Side-chain swaps in a minibinder directed at an Ecp2 effector domain

The site on this Ecp2 effector protein domain-containing protein from Hypocreomycetidae poses a problem of mixed chemistry. Greasy side chains lie beside acidic groups and exposed loop backbone, so a binder has to cover the former without depriving the latter of hydrogen-bond partners.

Target sequence: MQLSSFTTTLALAATALASPACNKPNPNPNPSPSPNGVSGKDTNGSIFMFGDLGNCRSAFRDHGACGLSTYFKDIDPDKLSLVALPSGIFDPHGQAQNNKLCGKVITMTYNGVSKQAVVADENKSSEQSIDMCLDMWEAFGGRDGDGTLLKGIEWSIAA

Starting binder sequence: QRVVEVLEIPFSKDAGILIERLSDGTFKALLTYKDAQGREQKVPLSFKTEEHLKRNVEHMAHMFQ

Predicted structure:
Amino acid sequence: MQLSSFTTTLALAATALASPACNKPNPNPNPSPSPNGVSGKDTNGSIFMFGDLGNCRSAFRDHGACGLSTYFKDIDPDKLSLVALPSGIFDPHGQAQNNKLCGKVITMTYNGVSKQAVVADENKSSEQSIDMCLDMWEAFGGRDGDGTLLKGIEWSIAA
Amino acid sequence: QRVVEVLEIPFSKDAGILIERLSDGTFKALLTYKDAQGREQKVPLSFKTEEHLKRNVEHMAHMFQ
């Protein structure tokens, strides 16, 4: 019997829900939990929900691990983009909405371009990347419809 | 392009994704979920490769469960 690659991929996605978040070492684990914040480099960037910036932002705001729409109502969701941090970066700082990174501003630099976003979510997928909406993706030179990972993002989050 | 495969994945009682593999090897999908106000959202998506689809579905599965 031959299952299609499509069916196999989605079964693996469901299996990943039941599996540990990631077996890959984060190449730049959070190196400092100091009051000066956290930073890293050599982090992958990925695009979440091509072609629908509004819904991507709403999903991060309403369903992200940080519960921004419930617990961070003072944050203007239209001012800055929203991102999900990989579990390797996110998990050491707490659980869900109690994670100390939630609602904080992350500054991301890629190919000399620096942009800011708010931490809204945890990316538990096997590809441990900063998952972003179309606005941030395009700011870093990504194109709608092209999911090729951005490699080598440097980032910092102030305390 | 012609739909050659269809798969639907429920993430929860209020969220799921319907995915169509097209004959050109690309994918179209429709994500359904409820926002914080309980309003149903239907998000048309497209994916050029299976790898990109997989990454998004993995993230969505964790987000919407």
């Amino acid at each position: 019997m031959q299952l299609s690659s499509f069916t196999t991929t989605l079964a693996l996605a469901a299996t990943a829900l039941a599996s540990p978040a990631c077996n890959k070492p984060n190449p730049n684990p959070n190196p400092s939990p100091s009051p000066n914040g956290v930073s890293g480099k050599d982090t992958n960037g990925s695009i979440f929900m091509f072609g629908d910036l509004g819904n991507c932002r709403s999903a991060f705001r309403d369903h992200g691990a940080c519960g921004l729409s419930t617990y961070f109502k003072d944050i203007d969701p239209d001012k800055l983009s929203l991102v999900a941090l990989p579990s390797g970066i996110f998990d050491p700082h707490g659980q869900a909405q109690n994670n100390k990174l939630c609602g904080k501003v992350i500054t991301m630099t890629y190919n000399g371009v620096s942009k800011q976003a708010v931490v809204a979510d945890e990316n538990k997928s096997s590809e441990q990347s900063i998952d972003m909406c179309l606005d941030m993706w395009e700011a870093f030179g990504g194109r709608d419809g092209d999911g090729t990972l951005l490699k080598g993002i440097e980032w910092s989050i102030a305390a | 392009q012609r739909v050659v495969e269809v798969l639907e994945i429920p993430f929860s009682k209020d969220a799921g994704i319907l995915i169509e593999r097209l004959s050109d090897g690309t994918f179209k999908a429709l994500l359904t979920y409820k926002d914080a106000q309980g309003r149903e959202q239907k998000v048309p998506l497209s994916f050029k490769t299976e790898e990109h689809l997989k990454r998004n579905v993995e993230h969505m599965a964790h987000m919407f469960q």

The 65-residue binder met the target with its helix and several strands. Each variant carried one swap and was compared with the current lead, the best design up to that point. Nothing was measured in a laboratory: all structures and outcomes were computed.

Introducing N56Q into the starting binder was predicted to loosen its grip. From the binder's helix, N56 had hydrogen-bonded to the backbone of target I47 and M49. Glutamine kept the I47 bond and the contact with target F48 but lost the M49 bond, suggesting that the longer amide fitted this stretch less well. The starting design remained the current lead.

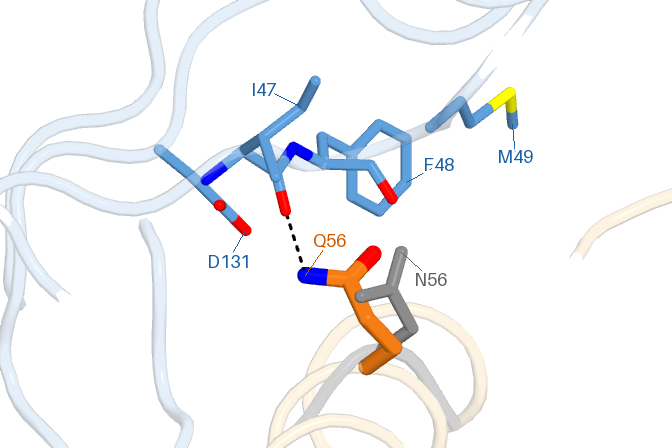
N56Q beside target I47, F48, M49 and D131, with the old side chain in gray, the new one in orange and target residues in blue. In every panel, a dashed line is a polar contact in that particular model; some don't hold up in repeat predictions, and the text doesn't count them.

For H52M, also in the helix, the predicted outcome was essentially no change in affinity. Methionine lay against target F50 and G147 just as histidine had, so the imidazole seemed dispensable in this setting. The swap was not kept.

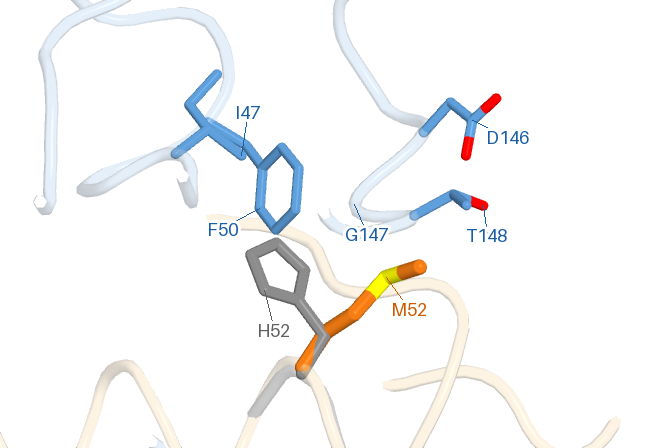
H52M with target F50, G147 and neighboring residues.

V43H appeared, in the model, to impair binding, and was dropped. On the binder's fourth strand, V43 had rested against target D52 and N55. Histidine added a hydrogen bond to N55 but left D52, while binder E58 lost touch with target A13. The new bond evidently did not compensate, perhaps because the ring was too bulky here.

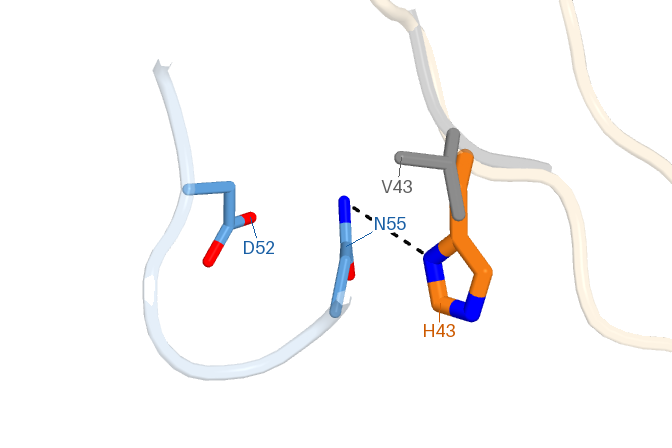
V43H with target D52 and N55.

After H52Q, the binder was expected to bind about as before. Glutamine stayed against target G147 but no longer reached F50, a contact that apparently mattered little as histidine made it. The current lead was unchanged.

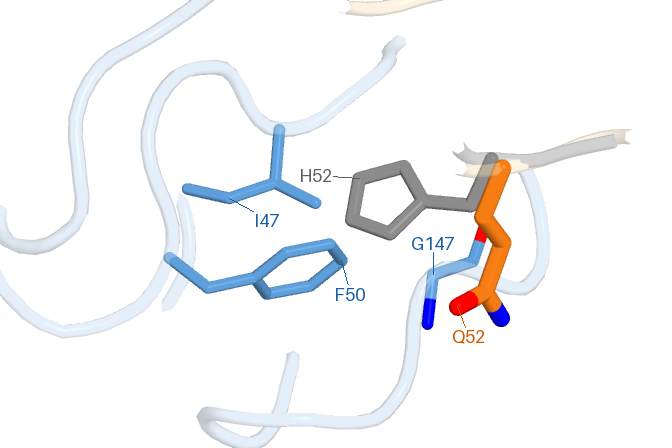
H52Q with target I47, F50 and G147.

As a result of M60Y, predicted affinity rose sharply. In the binder's helix, M60 had offered only nonpolar contact to target F48 and M49. Tyrosine stayed against F48 and also hydrogen-bonded to its backbone. Nearby, binder N56 exchanged its M49 backbone bond for one to F48 and lost its packing there, binder H59 gained a bond to target N123, and binder L45 left M49. A ring tipped with a hydroxyl plausibly suited a spot where a greasy side chain adjoins free backbone. This variant became the current lead.

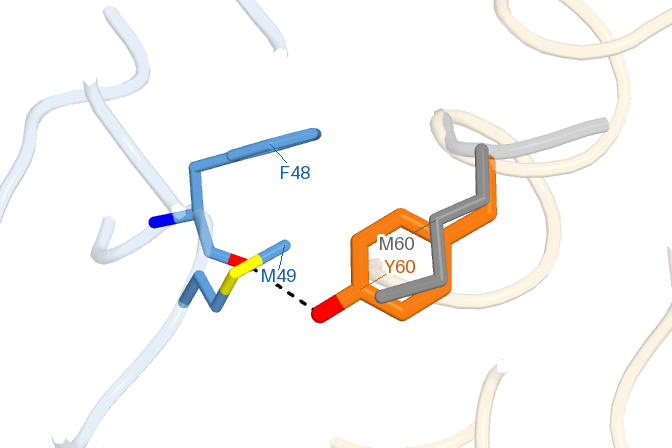
M60Y with target F48 and M49.

The sequence containing N56Q, now alongside Y60, was modelled as binding far more loosely and was discarded. Glutamine preserved the bonds to the backbone of target I47 and F48, and even added contact with F48 and a bond to target D131, although binder H59 lost its bond to target N123. These contacts do not readily explain so large a drop, but in both backgrounds the shorter amide was preferred.

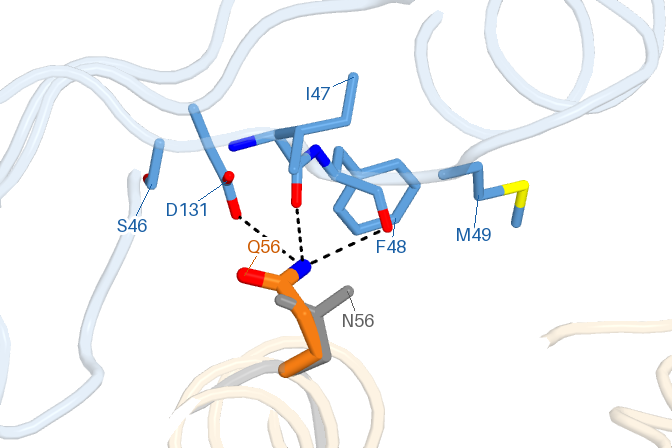
N56Q with target I47, F48, D131 and neighboring residues.

Placing L53V in the current lead weakened its predicted hold. L53, in the binder's helix, had spanned F6 and L10 on a target helix. Valine reached only L10, and binder N56 lost its bond to the target I47 backbone. The shorter side chain probably left this hydrophobic patch underfilled, and leucine was retained.

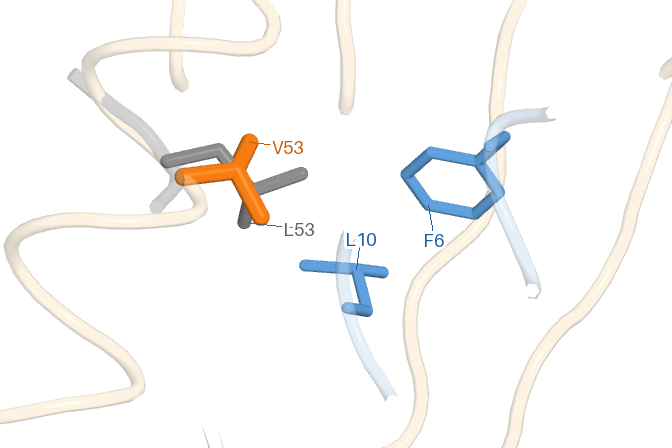
L53V with target F6 and L10.

For E58Y, the calculation indicated a large loss of affinity. From the binder's helix, E58 had hydrogen-bonded to both the side chain and backbone of target S126 while touching A13, L17 and S125. Tyrosine lay along target K124 and S125 and made neither bond. The serine loop seemed to need a compact hydrogen-bond acceptor that the phenol could not replace, so E58 stayed.

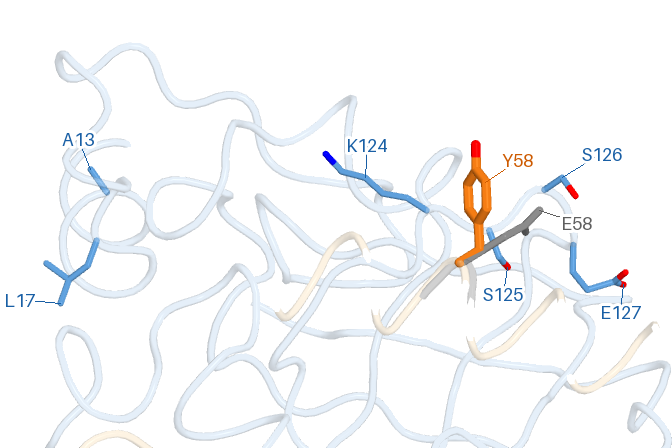
E58Y with target A13, L17, K124, S125, S126 and E127.

L53Y appeared to reduce computed binding and was not adopted. Tyrosine made no consistent contact with the target, giving up both F6 and L10, and binder E5 on the first strand lost its contacts with target S4, F6 and T7. Together with the valine result, this suggested a space matched to leucine, with no benefit from going smaller or larger.

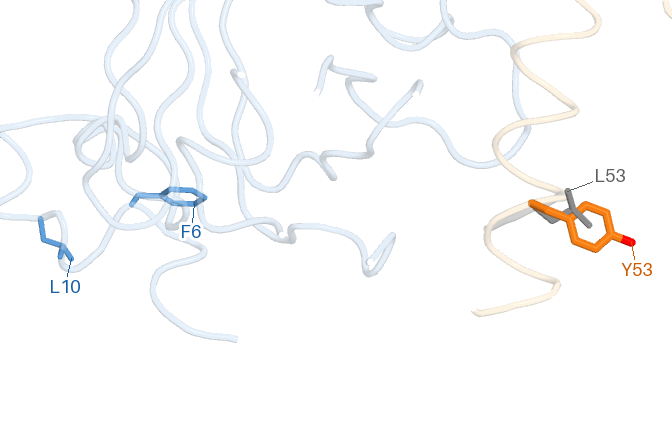
L53Y with target F6 and L10.

After H52M, this time in the presence of Y60, the binder was expected to bind more tightly. Methionine again touched the same target residues as histidine, F50 and G147, and the differences lay elsewhere. The backbone of binder A36 gained a bond to target D62, while binder L45 and F47 met target M49 and F50, respectively. Binder R55, N56 and H59 lost their respective links to target E127, I47 and N123. A subtle reseating may explain why a previously neutral swap now helped. The M52/Y60 design became the current lead.

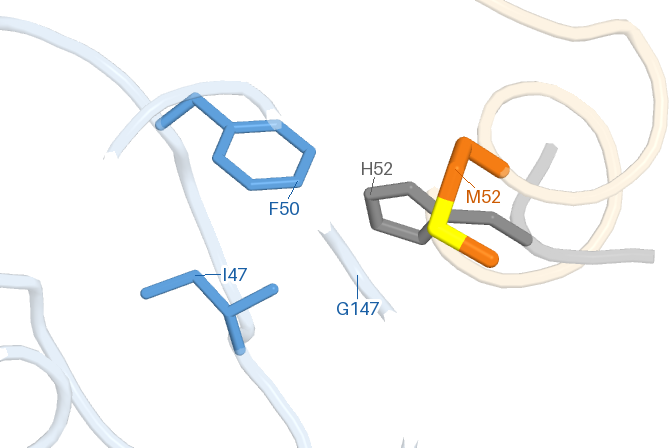
H52M with target I47, F50 and G147.

With K48N, predicted affinity fell steeply. K48, in the loop before the binder's helix, had leaned on target G145. Asparagine hydrogen-bonded to that residue's backbone, but binder A36 and N56 lost their bonds to target D62 and F48, and binder F47 left target F50. The shorter side chain may have made its bond at the expense of the wider fit. Lysine was kept.

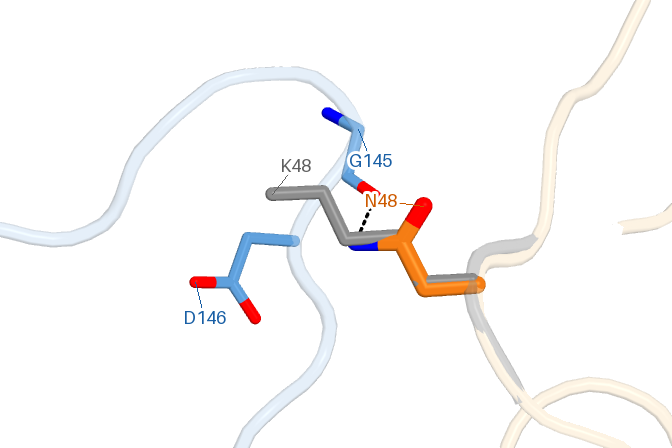
K48N with target G145 and D146, the old binder laid onto the new pose.

The variant containing V43I was predicted to bind much more loosely and was set aside. Isoleucine touched target M49 and N55, as valine did in the current lead, but binder L45 and Y60 both lost M49, and the bond from binder A36 to target D62 disappeared. As with histidine, the likeliest reading was that this strand position had little room for anything larger than valine.

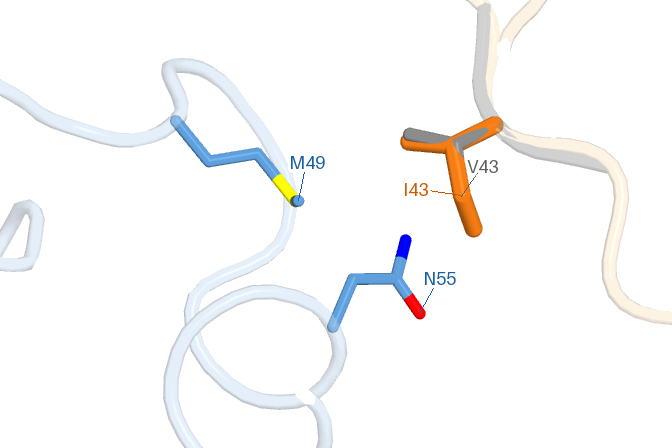
V43I with target M49 and N55, the old binder laid onto the new pose.

Introducing M63K greatly loosened the modelled grip. Near the end of the binder's helix, M63 had nestled among target F48, A59, F60 and H63. Lysine kept F48 and A59, formed a salt bridge with target D121 and bonded to the H63 backbone, but gave up packing with F60 and H63. Binder A36 also left target D62. Burying a charge in this largely nonpolar pocket probably cost more than the salt bridge returned, and methionine stayed.

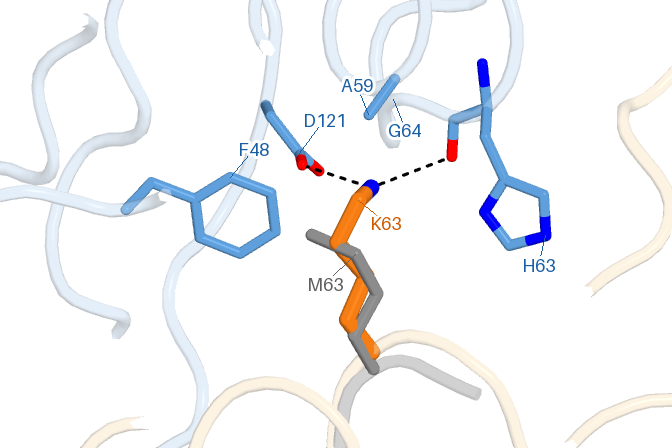
M63K with target F48, A59, H63, G64 and D121, the old binder laid onto the new pose.

For Y60I, the predicted outcome was a large loss of affinity. Isoleucine still touched target F48 but could not hydrogen-bond to its backbone, and it lost the contact with target M49 that tyrosine made in the current lead. Binder A36 and R55 also parted from target D62 and L149. Like the methionine comparison, this pointed to the value of tyrosine's ring and hydroxyl, though it did not separate the two. Y60 was retained.

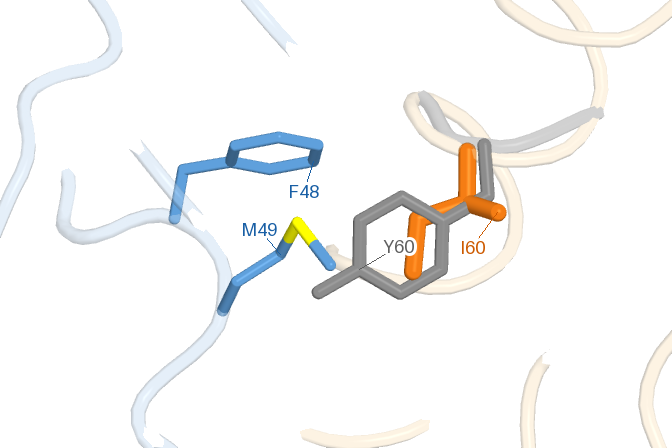
Y60I with target F48 and M49, the old binder laid onto the new pose.

M52Y appeared to improve predicted binding. Tyrosine preserved the contacts with target F50 and G147, extended to D146, and hydrogen-bonded to both D146 and the G147 backbone. Binder R55 and E58 also gained contact with target E127 and S126. The ring presumably covered F50 while the hydroxyl reached polar loop groups that histidine, glutamine and methionine had not bonded to. The Y52/Y60 design became the current lead.

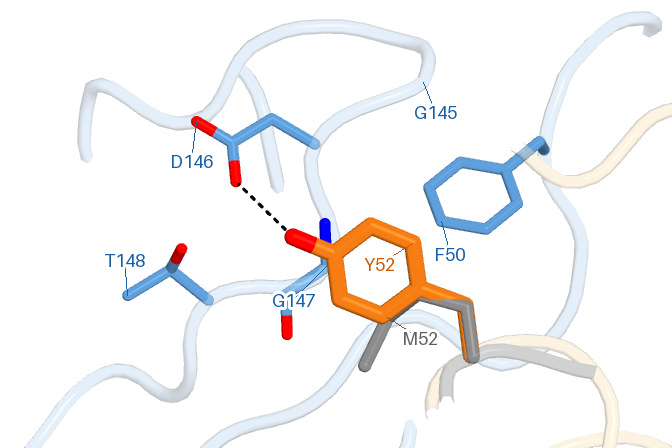
M52Y with target F50 and G145 through T148, the old binder laid onto the new pose.

After E50L, the binder was expected to bind much as before. Early in the binder's helix, E50 had touched target F6, and leucine touched both F6 and T9. Binder L7 and I19 gained contact with target F6 and L10, while binder Y60 lost target M49. The added nonpolar contact brought no clear advantage, and the swap was not carried forward.

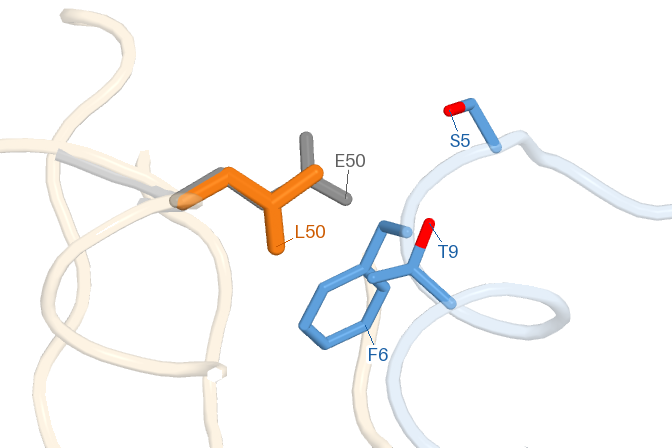
E50L with target S5, F6 and T9.

With E58D, predicted affinity was neither clearly gained nor lost. Aspartate preserved the hydrogen bonds to the side chain and backbone of target S126 and stayed against S125, trading its packing with S126 for contact with target L17. Binder Y60 again lost target M49. The carboxylate seemed to matter more than the length of its tether, and the current lead stood.

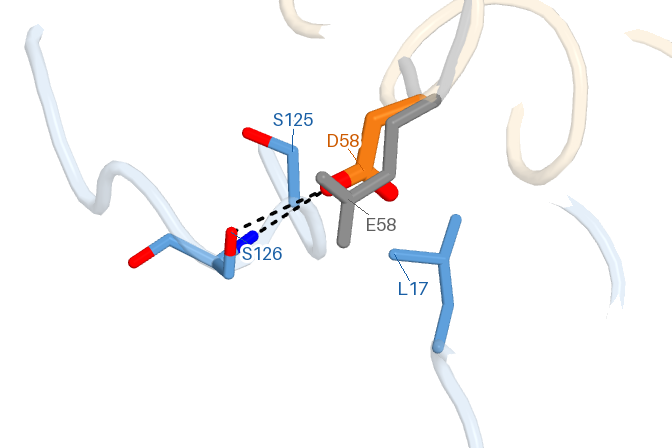
E58D with target L17, S125 and S126.

The best design overall was therefore H52Y/M60Y, with position 52 having passed through methionine. Its interface was modelled with confidence, and it was predicted to bind far better than the starting design.

Final binder sequence: QRVVEVLEIPFSKDAGILIERLSDGTFKALLTYKDAQGREQKVPLSFKTEEYLKRNVEHYAHMFQ

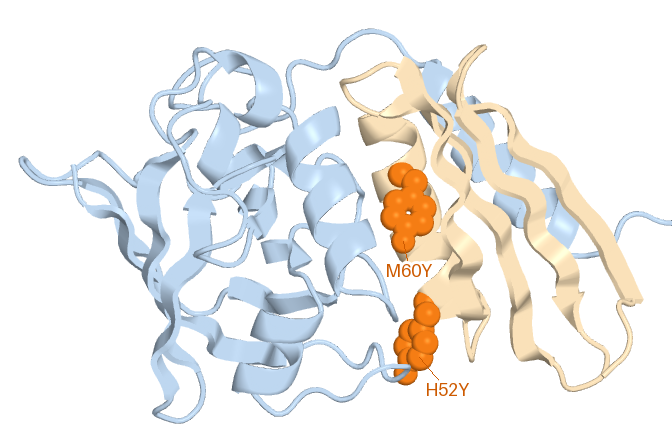
The final complex, with the target in pale blue, the binder in pale orange and the side chains that differ from the start as orange spheres.

Overall, the predictions favored tyrosine at binder positions 60 and 52, where it combined contact with a target phenylalanine (F48 and F50, respectively) and hydrogen bonding to nearby loop groups. They also favored asparagine at 56 against the F48 backbone and a carboxylate, glutamate or aspartate, at 58 against target S126. Among the nonpolar positions, they preferred leucine at 53 over target F6 and L10, the small valine at 43 beside target M49 and N55, and methionine at 63 in the pocket lined by target F48, A59, F60 and H63. Lysine was preferred to asparagine at 48, whereas 50 accepted glutamate or leucine. Binder H59 bonded to target D121 and D131 in both the starting and final models but was never varied.

The predictions disfavored extra bulk at 43, a longer amide at 56, valine or tyrosine at 53, tyrosine at 58, isoleucine at 60 and a positive charge at 63. A new hydrogen bond or salt bridge did not by itself raise predicted affinity; the swaps that added such bonds and helped also kept their hold on the neighboring aromatic residue of the target.